# Designing a nanobody against an actinomycete anti-sigma factor

Target, an anti-sigma factor from Actinomycetes: MGDPQATNGDLVELSVPASSAYLAVLRTTSAGLGARLGLTLDDIEDLRIAVDEACAMLLPIAQANAHLNCRFQLHDDALEVIVSVAAARTELPARDSFAWTVLSALAGEVYSSIDNGRVTITLRKNRG

Starting nanobody, numbered sequentially like the target: QVQLQESGGGLVQAGGSLRLSCAASGRIDSYIEFGWYRQAPGKERELVATIFRRGRTAYADSVRGRFTIARDNAKNTVYLQMNSLNPEDTAVYYCNAGEYGGSRYEREQYWGQGTQVTVSS

Here is the predicted structure of the unmutated complex.
Amino acid sequence: MGDPQATNGDLVELSVPASSAYLAVLRTTSAGLGARLGLTLDDIEDLRIAVDEACAMLLPIAQANAHLNCRFQLHDDALEVIVSVAAARTELPARDSFAWTVLSALAGEVYSSIDNGRVTITLRKNRG
Amino acid sequence: QVQLQESGGGLVQAGGSLRLSCAASGRIDSYIEFGWYRQAPGKERELVATIFRRGRTAYADSVRGRFTIARDNAKNTVYLQMNSLNPEDTAVYYCNAGEYGGSRYEREQYWGQGTQVTVSS
């Protein structure tokens, strides 16, 4: 019998204005999907903080009136959170900055990419 | 609302150690995060170490391996052990608490008054 709370392969997508006023939506969705996947309360707390930090890195570089696009990819043993924005500047903090250190400590697997003016940060929180 | 009081700062020779304490007026296990920030003359305040409620820690690269943040819930105190100090660590060090239930951008934050650390060459 598979994990009744896990939904392998499902994808949830959100688009919110690139503004700190809407980060609660992303945090709440992350918590809900983490719970659905069976992440522990501690892992969900870590994930919520990591999502905030990732968004905090993207908000200052967003184009005017841009949206934060967030894709939540459910895996058997992980939740992948992919946050992107159309950027006015494609510069992220240096990889040795405190922001990246916090993301790594909380999520474990953190990736970034820049493609065609979009900056993306990907967090992967493994169950367990 | 928590009140925070730092202690343990002072003058120390390069290579020395100091332990900062941040005494809280209430339970520290009800806050999502405690952090130590520092501000050197003419520079912006920077976060150098943080400890989250569940015990995970993070450090700025400039202090990793030399500084250790810890907490004692029974004593309602957060510590910063600073080893192998160098003159660039000279700053006012501030304790900060983040209230549970929000991001750094939304949640109430509480600050101590700061404690001076001076590292002589």
């Amino acid at each position: 019998m598979g994990d009744p709370q896990a939904t392998n392969g499902d994808l949830v997508e959100l688009s919110v204005p690139a503004s700190s006023a809407y980060l609660a939506v992303l945090r709440t969705t992350s918590a809900g999907l983490g719970a659905r996947l069976g992440l522990t309360l501690d892992d969900i707390e870590d994930l919520r903080i990591a999502v905030d930090e990732a968004c905090a890195m993207l908000l200052p570089i967003a184009q005017a009136n841009a949206h934060l696009n967030c894709r939540f990819q459910l895996h058997d043993d992980a939740l992948e959170v992919i946050v992107s924005v159309a950027a006015a500047r494609t510069e992220l903090p240096a990889r040795d900055s405190f922001a990246w250190t916090v993301l790594s400590a909380l999520a474990g697997e953190v990736y970034s990419s820049i493609d065609n003016g979009r900056v993306t940060i990907t967090l992967r929180k493994n169950r367990g | 609302q928590v009140q925070l009081q730092e202690s343990g700062g002072g003058l120390v020779q390069a290579g020395g150690s100091l332990r900062l304490s941040c005494a809280a007026s209430g339970r520290i296990d009800s806050y999502i995060e405690f952090g130590w920030y520092r501000q050197a003359p003419g520079k912006e305040r920077e976060l150098v170490a943080t400890i989250f409620r569940r015990g995970r820690t993070a450090y700025a690269d400039s202090v990793r391996g030399r500084f250790t943040i810890a907490r004692d819930n029974a004593k309602n105190t957060v510590y910063l052990q600073m080893n192998s100090l160098n003159p660039e660590d000279t700053a006012v060090y501030y304790c900060n608490a983040g209230e549970y239930g929000g991001s750094r951008y939304e949640r109430e934050q509480y600050w101590g008054q700061g404690t001076q650390v001076t590292v002589s060459s």

All structures and binding outcomes here are computed, not measured.

## CDR3 and neighbouring CDR2

What do p.Arg54Gly in CDR2 and p.Tyr100Trp in CDR3 do to the starting design?

Prediction: The modelled interface improves. Gly54 gives up arginine's salt bridges to target Asp42 and Asp46. However, where Tyr100 only grazed the target, the larger Trp100 packs against its Arg27, Arg48, Ile49 and Asp52, and binder Arg107 gains a salt bridge to Asp52. The broad indole plausibly helps, though neither mutation is tested alone. This variant becomes the parent, the best design so far and the basis for further mutations.

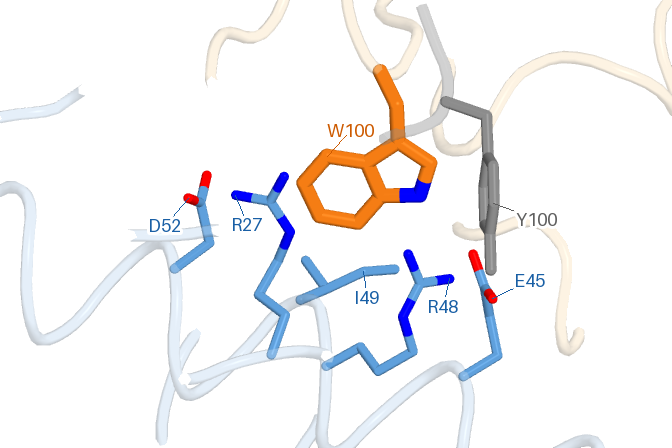
Position 100 with p.Tyr100Trp (old side chain gray, new orange) beside target Arg27, Glu45, Arg48, Ile49 and Asp52 (blue). In every panel, a dashed line is a polar contact in that particular model; the text counts only contacts that most of the models share.

How does the parent respond to p.Tyr105Gly in CDR3?

Prediction: Binding is improved. Tyr105 rested against target Ala21, whereas Gly105 hydrogen-bonds through its backbone to target Arg27. Glycine's small size and flexibility may let the loop approach Arg27. The mutation is carried forward.

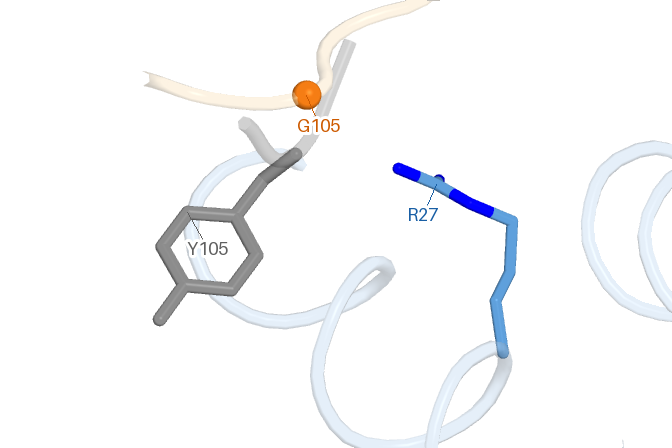
The p.Tyr105Gly site with target Arg27.

Does reversing a CDR3 charge with p.Arg104Glu matter?

Prediction: Binding is essentially unchanged. Arg104 only brushes target Ala24, and Glu104 sits just as loosely near target Ala24, Arg27 and Thr28. With no firm partner, either charge seems tolerated. The parent stays.

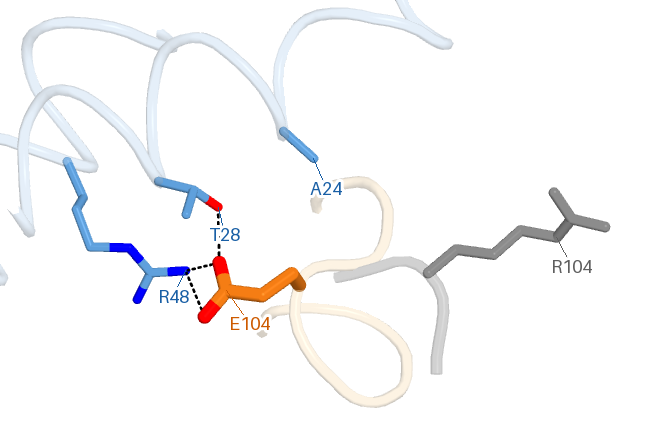
The p.Arg104Glu site with target Ala24, Thr28 and Arg48.

What about p.Gly105Ser, which adds a small polar side chain?

Prediction: The variant scores below the parent and is dropped. The backbone bond to target Arg27 disappears, and Ser105 finds no lasting contact. Binder Trp100 also loses a hydrogen bond to target Glu45, and binder Arg107 its bridge to target Asp52, despite new contacts elsewhere. Even serine may disturb a loop shape that glycine allows.

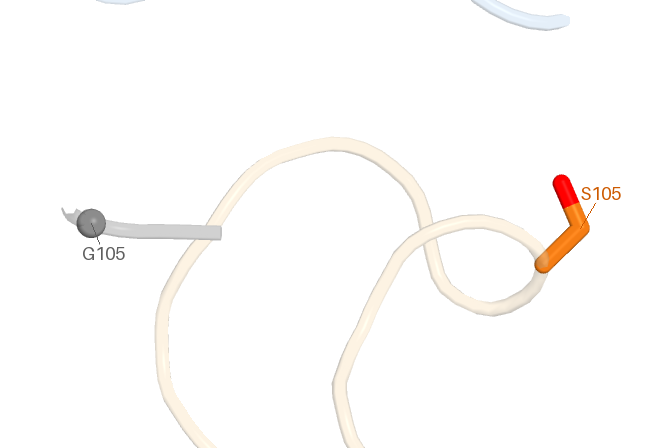
The p.Gly105Ser site, with no target residue near enough to draw.

## CDR2 and the flanking loops

What follows from combining p.Arg56Gln in CDR2 with p.Trp100Tyr?

Prediction: A large loss, with no reliable binding mode. In the parent, Arg56 forms salt bridges with target Asp43 and Asp46, while Trp100 packs broadly and donates a hydrogen bond to target Glu45. Glutamine lacks the charge and tyrosine offers less surface, so either could contribute. Neither is kept.

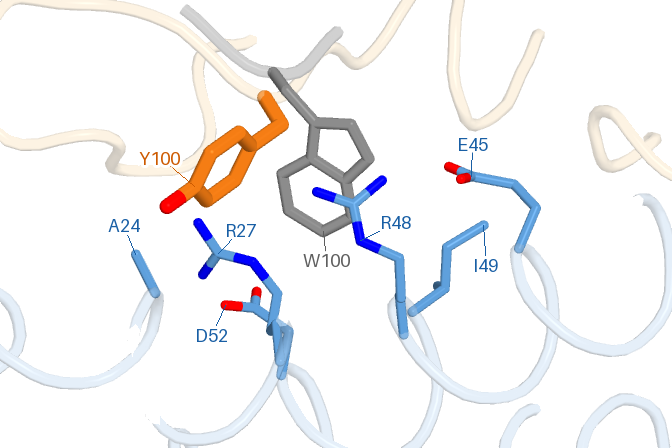
The p.Trp100Tyr site, overlaid on the parent's pose, with target Arg27, Glu45, Arg48, Ile49 and Asp52.

How do p.Ile32Leu in CDR1, p.Tyr59His in CDR2 and p.Glu106Gly in CDR3 fare together?

Prediction: The interface deteriorates sharply, and the pose shifts. Leu32 fails to keep isoleucine's packing on target Ile49, and binder Trp100 loses its contacts with target Arg27 and Glu45. Positions 59 and 106 had little contact to lose. The different branching at position 32 may matter, but the three effects cannot be separated. The parent remains.

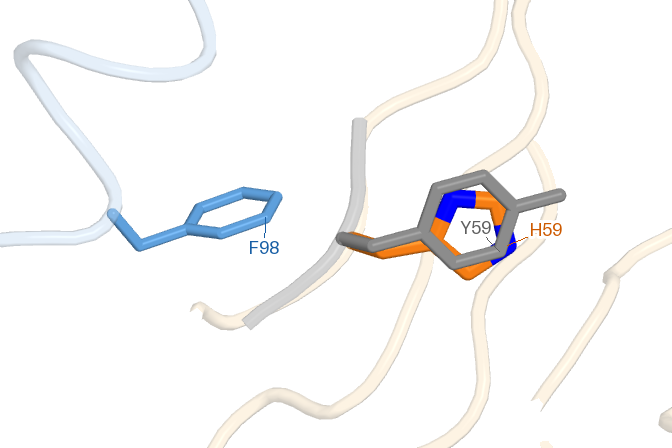
The p.Tyr59His site with target Phe98.

What happens with p.Arg56Asn alone?

Prediction: Binding is greatly reduced, so the variant is set aside. Asn56 hydrogen-bonds to target Asp46 and the backbone of target Ala105, and removes a positive charge near target Lys125. In this parent, those changes apparently cannot replace arginine's salt bridges to Asp43 and Asp46.

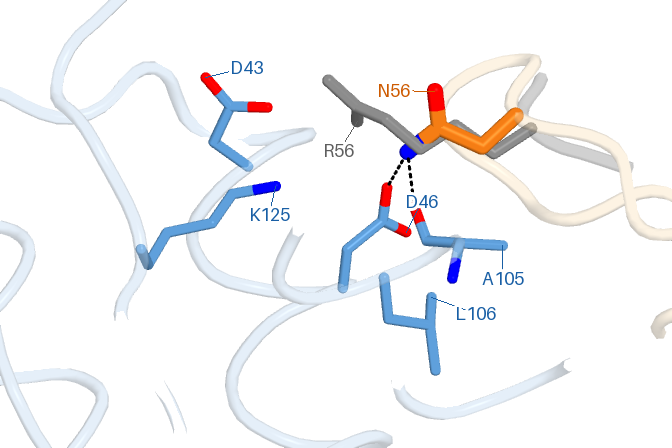
The p.Arg56Asn site with target Asp43, Asp46, Ala105, Leu106 and Lys125.

What is the effect of two more CDR2 arginines, p.Gly54Arg and p.Tyr59Arg?

Prediction: The variant scores far below the parent and is discarded. Unlike the barely engaged glycine, Arg54 packs against target Asp42 and Glu45 and forms a salt bridge with Asp42. Yet binder Arg56 loses target Asp43, and binder Trp100 loses its bond to target Glu45. Position 59 remains peripheral. One new salt bridge may come at the expense of neighbouring contacts, although either mutation could be responsible.

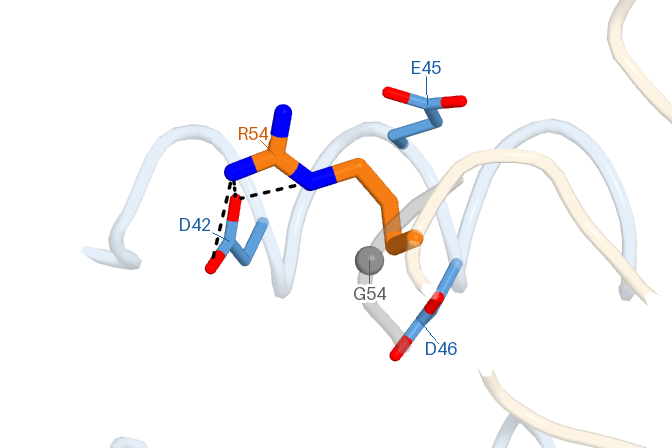
The p.Gly54Arg site with target Asp42, Glu45 and Asp46.

## Position 52 and its surroundings

Where do p.Phe52Val and p.Gly54Ser, both in CDR2, take the design?

Prediction: Binding is strongly impaired, and no convincing pose emerges. The parent's Phe52 covers a hydrophobic patch formed by target Ile49, Val102 and Leu106, which valine may be too short to span. Ser54 adds a side chain near target Asp42 and Asp46, with an unknown effect of its own. Both are dropped.

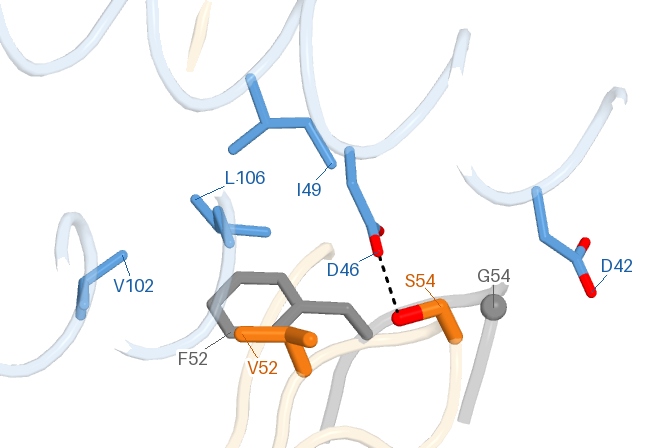
The p.Phe52Val and p.Gly54Ser sites with target Asp42, Asp46, Ile49, Val102 and Leu106.

How does p.Thr57Gly in CDR2 fare alongside p.Gly105Leu?

Prediction: A large loss, leaving the parent in place. Position 57 only skims target Ala105 before and after. Binder Leu105 forfeits the backbone bond to target Arg27 and merely grazes target Ser20. This fits the tyrosine and serine results at position 105, though added flexibility at 57 could also contribute.

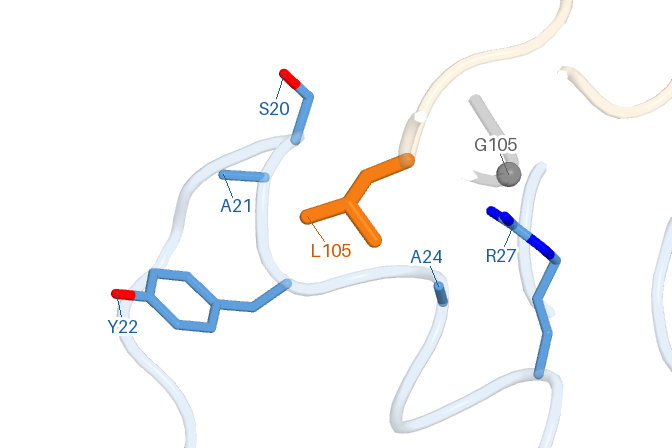
The p.Gly105Leu site with target Ser20, Ala21, Tyr22, Ala24 and Arg27.

What does p.Phe52Val do by itself?

Prediction: The variant scores far below the parent, again without a dependable pose, and is not kept. Valine is therefore enough to cause a large predicted loss without Ser54, probably because it leaves target Ile49, Val102 and Leu106 poorly covered.

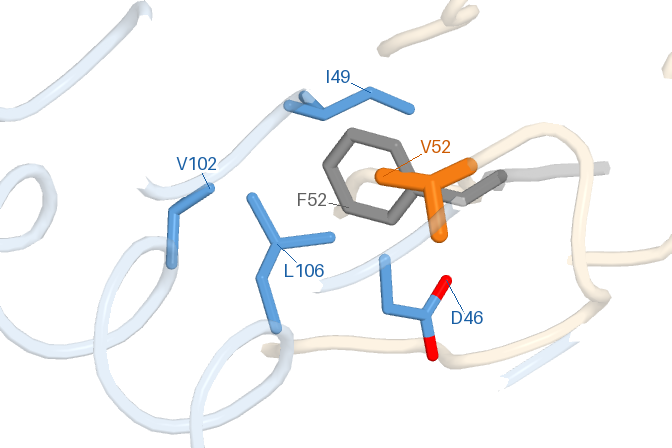
The p.Phe52Val site with target Asp46, Ile49, Val102 and Leu106.

And the longer aliphatic side chain of p.Phe52Leu?

Prediction: Binding is again much reduced, with no trustworthy pose. Hydrophobicity alone seems insufficient: the same target patch may need the reach and flat face of a phenyl ring. Phe52 stays.

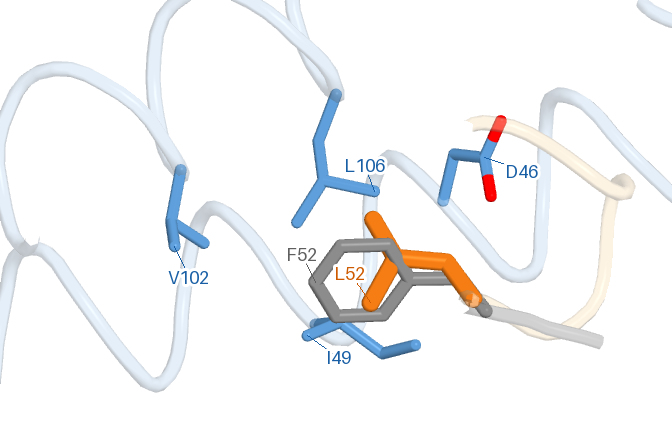
The p.Phe52Leu site, overlaid on the parent's pose, with target Asp46, Ile49, Val102 and Leu106.

## Across CDR2 and CDR3

What comes of pairing p.Arg56Tyr with p.Tyr59Leu?

Prediction: The interface deteriorates severely, and the binder cannot be placed with confidence. A neutral, bulky tyrosine cannot reproduce the salt bridges to target Asp43 and Asp46. Tyr59 had only slight contact with target Phe98 and Thr101, making position 56 the likelier, though unproven, cause. The parent is retained.

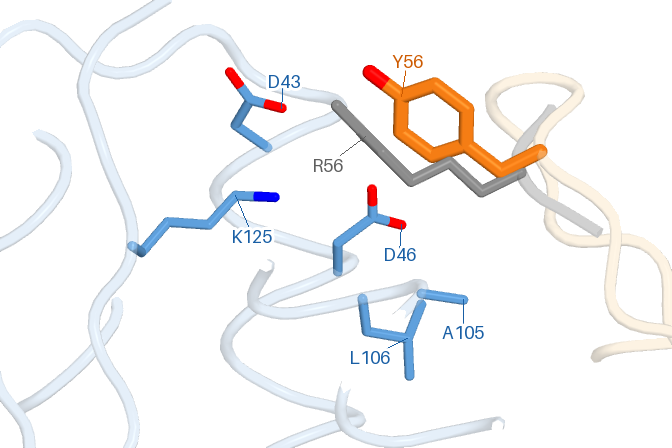
The p.Arg56Tyr site, overlaid on the parent's pose, with target Asp43, Asp46, Ala105, Leu106 and Lys125.

How do p.Phe52Trp, p.Arg56Ser and p.Gly105Gln behave in combination?

Prediction: They strongly impair binding, yield no settled pose and are discarded. The parent's hydrophobic packing at 52, salt bridges at 56 and backbone bond at 105 are all put at risk together. Tryptophan may be too large for the patch, but this variant cannot establish that.

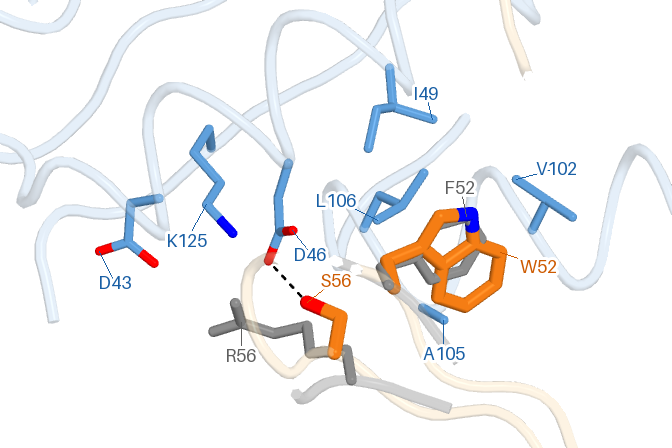
The p.Phe52Trp and p.Arg56Ser sites with target Asp43, Asp46, Ile49, Val102, Ala105, Leu106 and Lys125.

What happens when p.Arg56Gly joins p.Arg104Glu and p.Gln109His, both in CDR3?

Prediction: The variant scores above the parent and replaces it. Gly56 abandons the salt bridges to target Asp43 and Asp46, but also removes the like charge near target Lys125. Binder Phe52 now reaches target Ala105, and binder Arg53 gains packing and a salt bridge with target Asp42. Glu104 hardly touches the target, and position 109 makes no lasting contact before or after.

Arg56 is thus replaceable in this combination. Glycine may let CDR2 settle in a way that asparagine does not. Glu104 made no clear difference alone, but Gly56 and His109 are never isolated, so the credit remains shared.

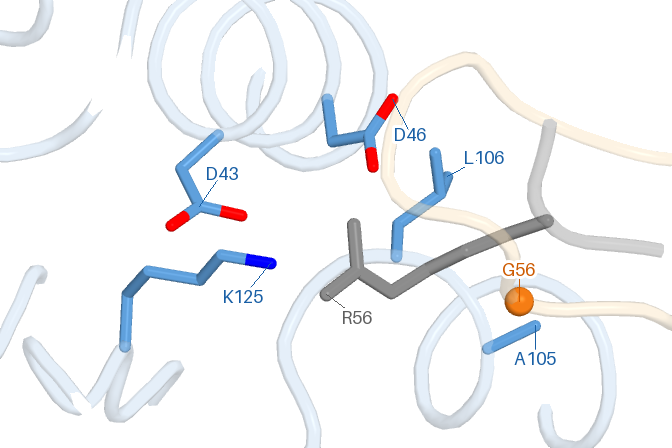
The p.Arg56Gly site with target Asp43, Asp46, Ala105, Leu106 and Lys125.

How does this parent respond to p.Ala58Leu in CDR2 with p.Trp100Tyr?

Prediction: A large loss, with no credible pose, so neither is adopted. Ala58 fits against target Phe98, Thr101 and Val102, where leucine may be too bulky. Tyr100 shrinks the ring that spanned target Arg27, Arg48, Ile49 and Asp52. Either change could be responsible.

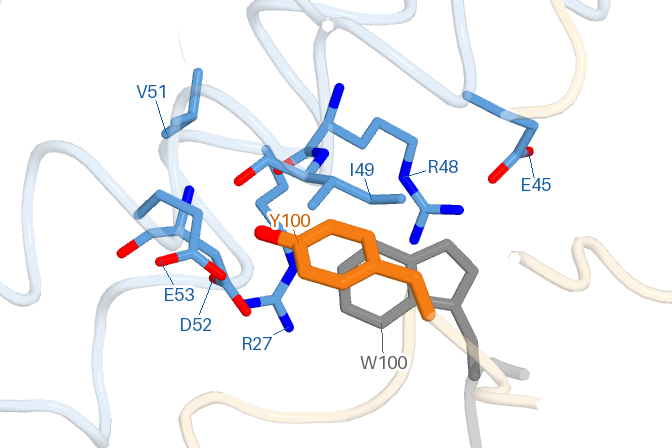
The p.Trp100Tyr site, overlaid on the parent's pose, with target residues including Arg27, Glu45, Arg48, Ile49 and Asp52.

## What the target wants from a binder

The best design carries p.Arg54Gly, p.Arg56Gly, p.Tyr100Trp, p.Arg104Glu, p.Tyr105Gly and p.Gln109His. Its predicted binding is greatly improved over the start, and its interface is modelled with confidence.

Final sequence: QVQLQESGGGLVQAGGSLRLSCAASGRIDSYIEFGWYRQAPGKERELVATIFRGGGTAYADSVRGRFTIARDNAKNTVYLQMNSLNPEDTAVYYCNAGEWGGSEGEREHYWGQGTQVTVSS

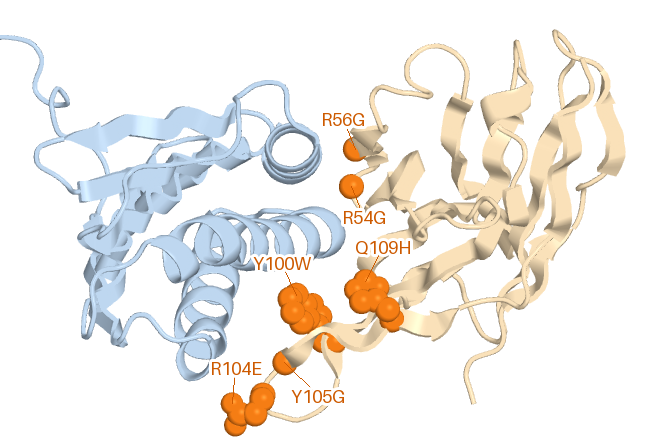
The final complex, with the target pale blue, the binder pale orange and side chains differing from the start as orange spheres.

The predictions favor two aromatic anchors on this helical surface. Binder Phe52 covers target Ile49, Val102, Ala105 and Leu106. Binder Trp100, although only tested alongside other mutations, packs against target Arg27, Arg48, Ile49 and Asp52 and hydrogen-bonds to Glu45. Hydrophobic support comes from binder Ile32 on target Ile49, framework Leu47 on target Phe98, and the small binder Ala58 against target Phe98, Thr101 and Val102.

Positive charge suits particular places: binder Arg53 pairs with target Asp42, and binder Arg107 with target Asp52 and Glu53. Glycine is favored at binder position 105, whose backbone bonds to target Arg27. With less direct evidence, it also suits 56 and 54, the latter bonding through its backbone to target Asp46. Position 104 tolerates either charge.

The predictions argue against valine or leucine at 52, side chains at 105, asparagine in place of Arg56, and adding arginines to CDR2 simply because the target surface is acidic.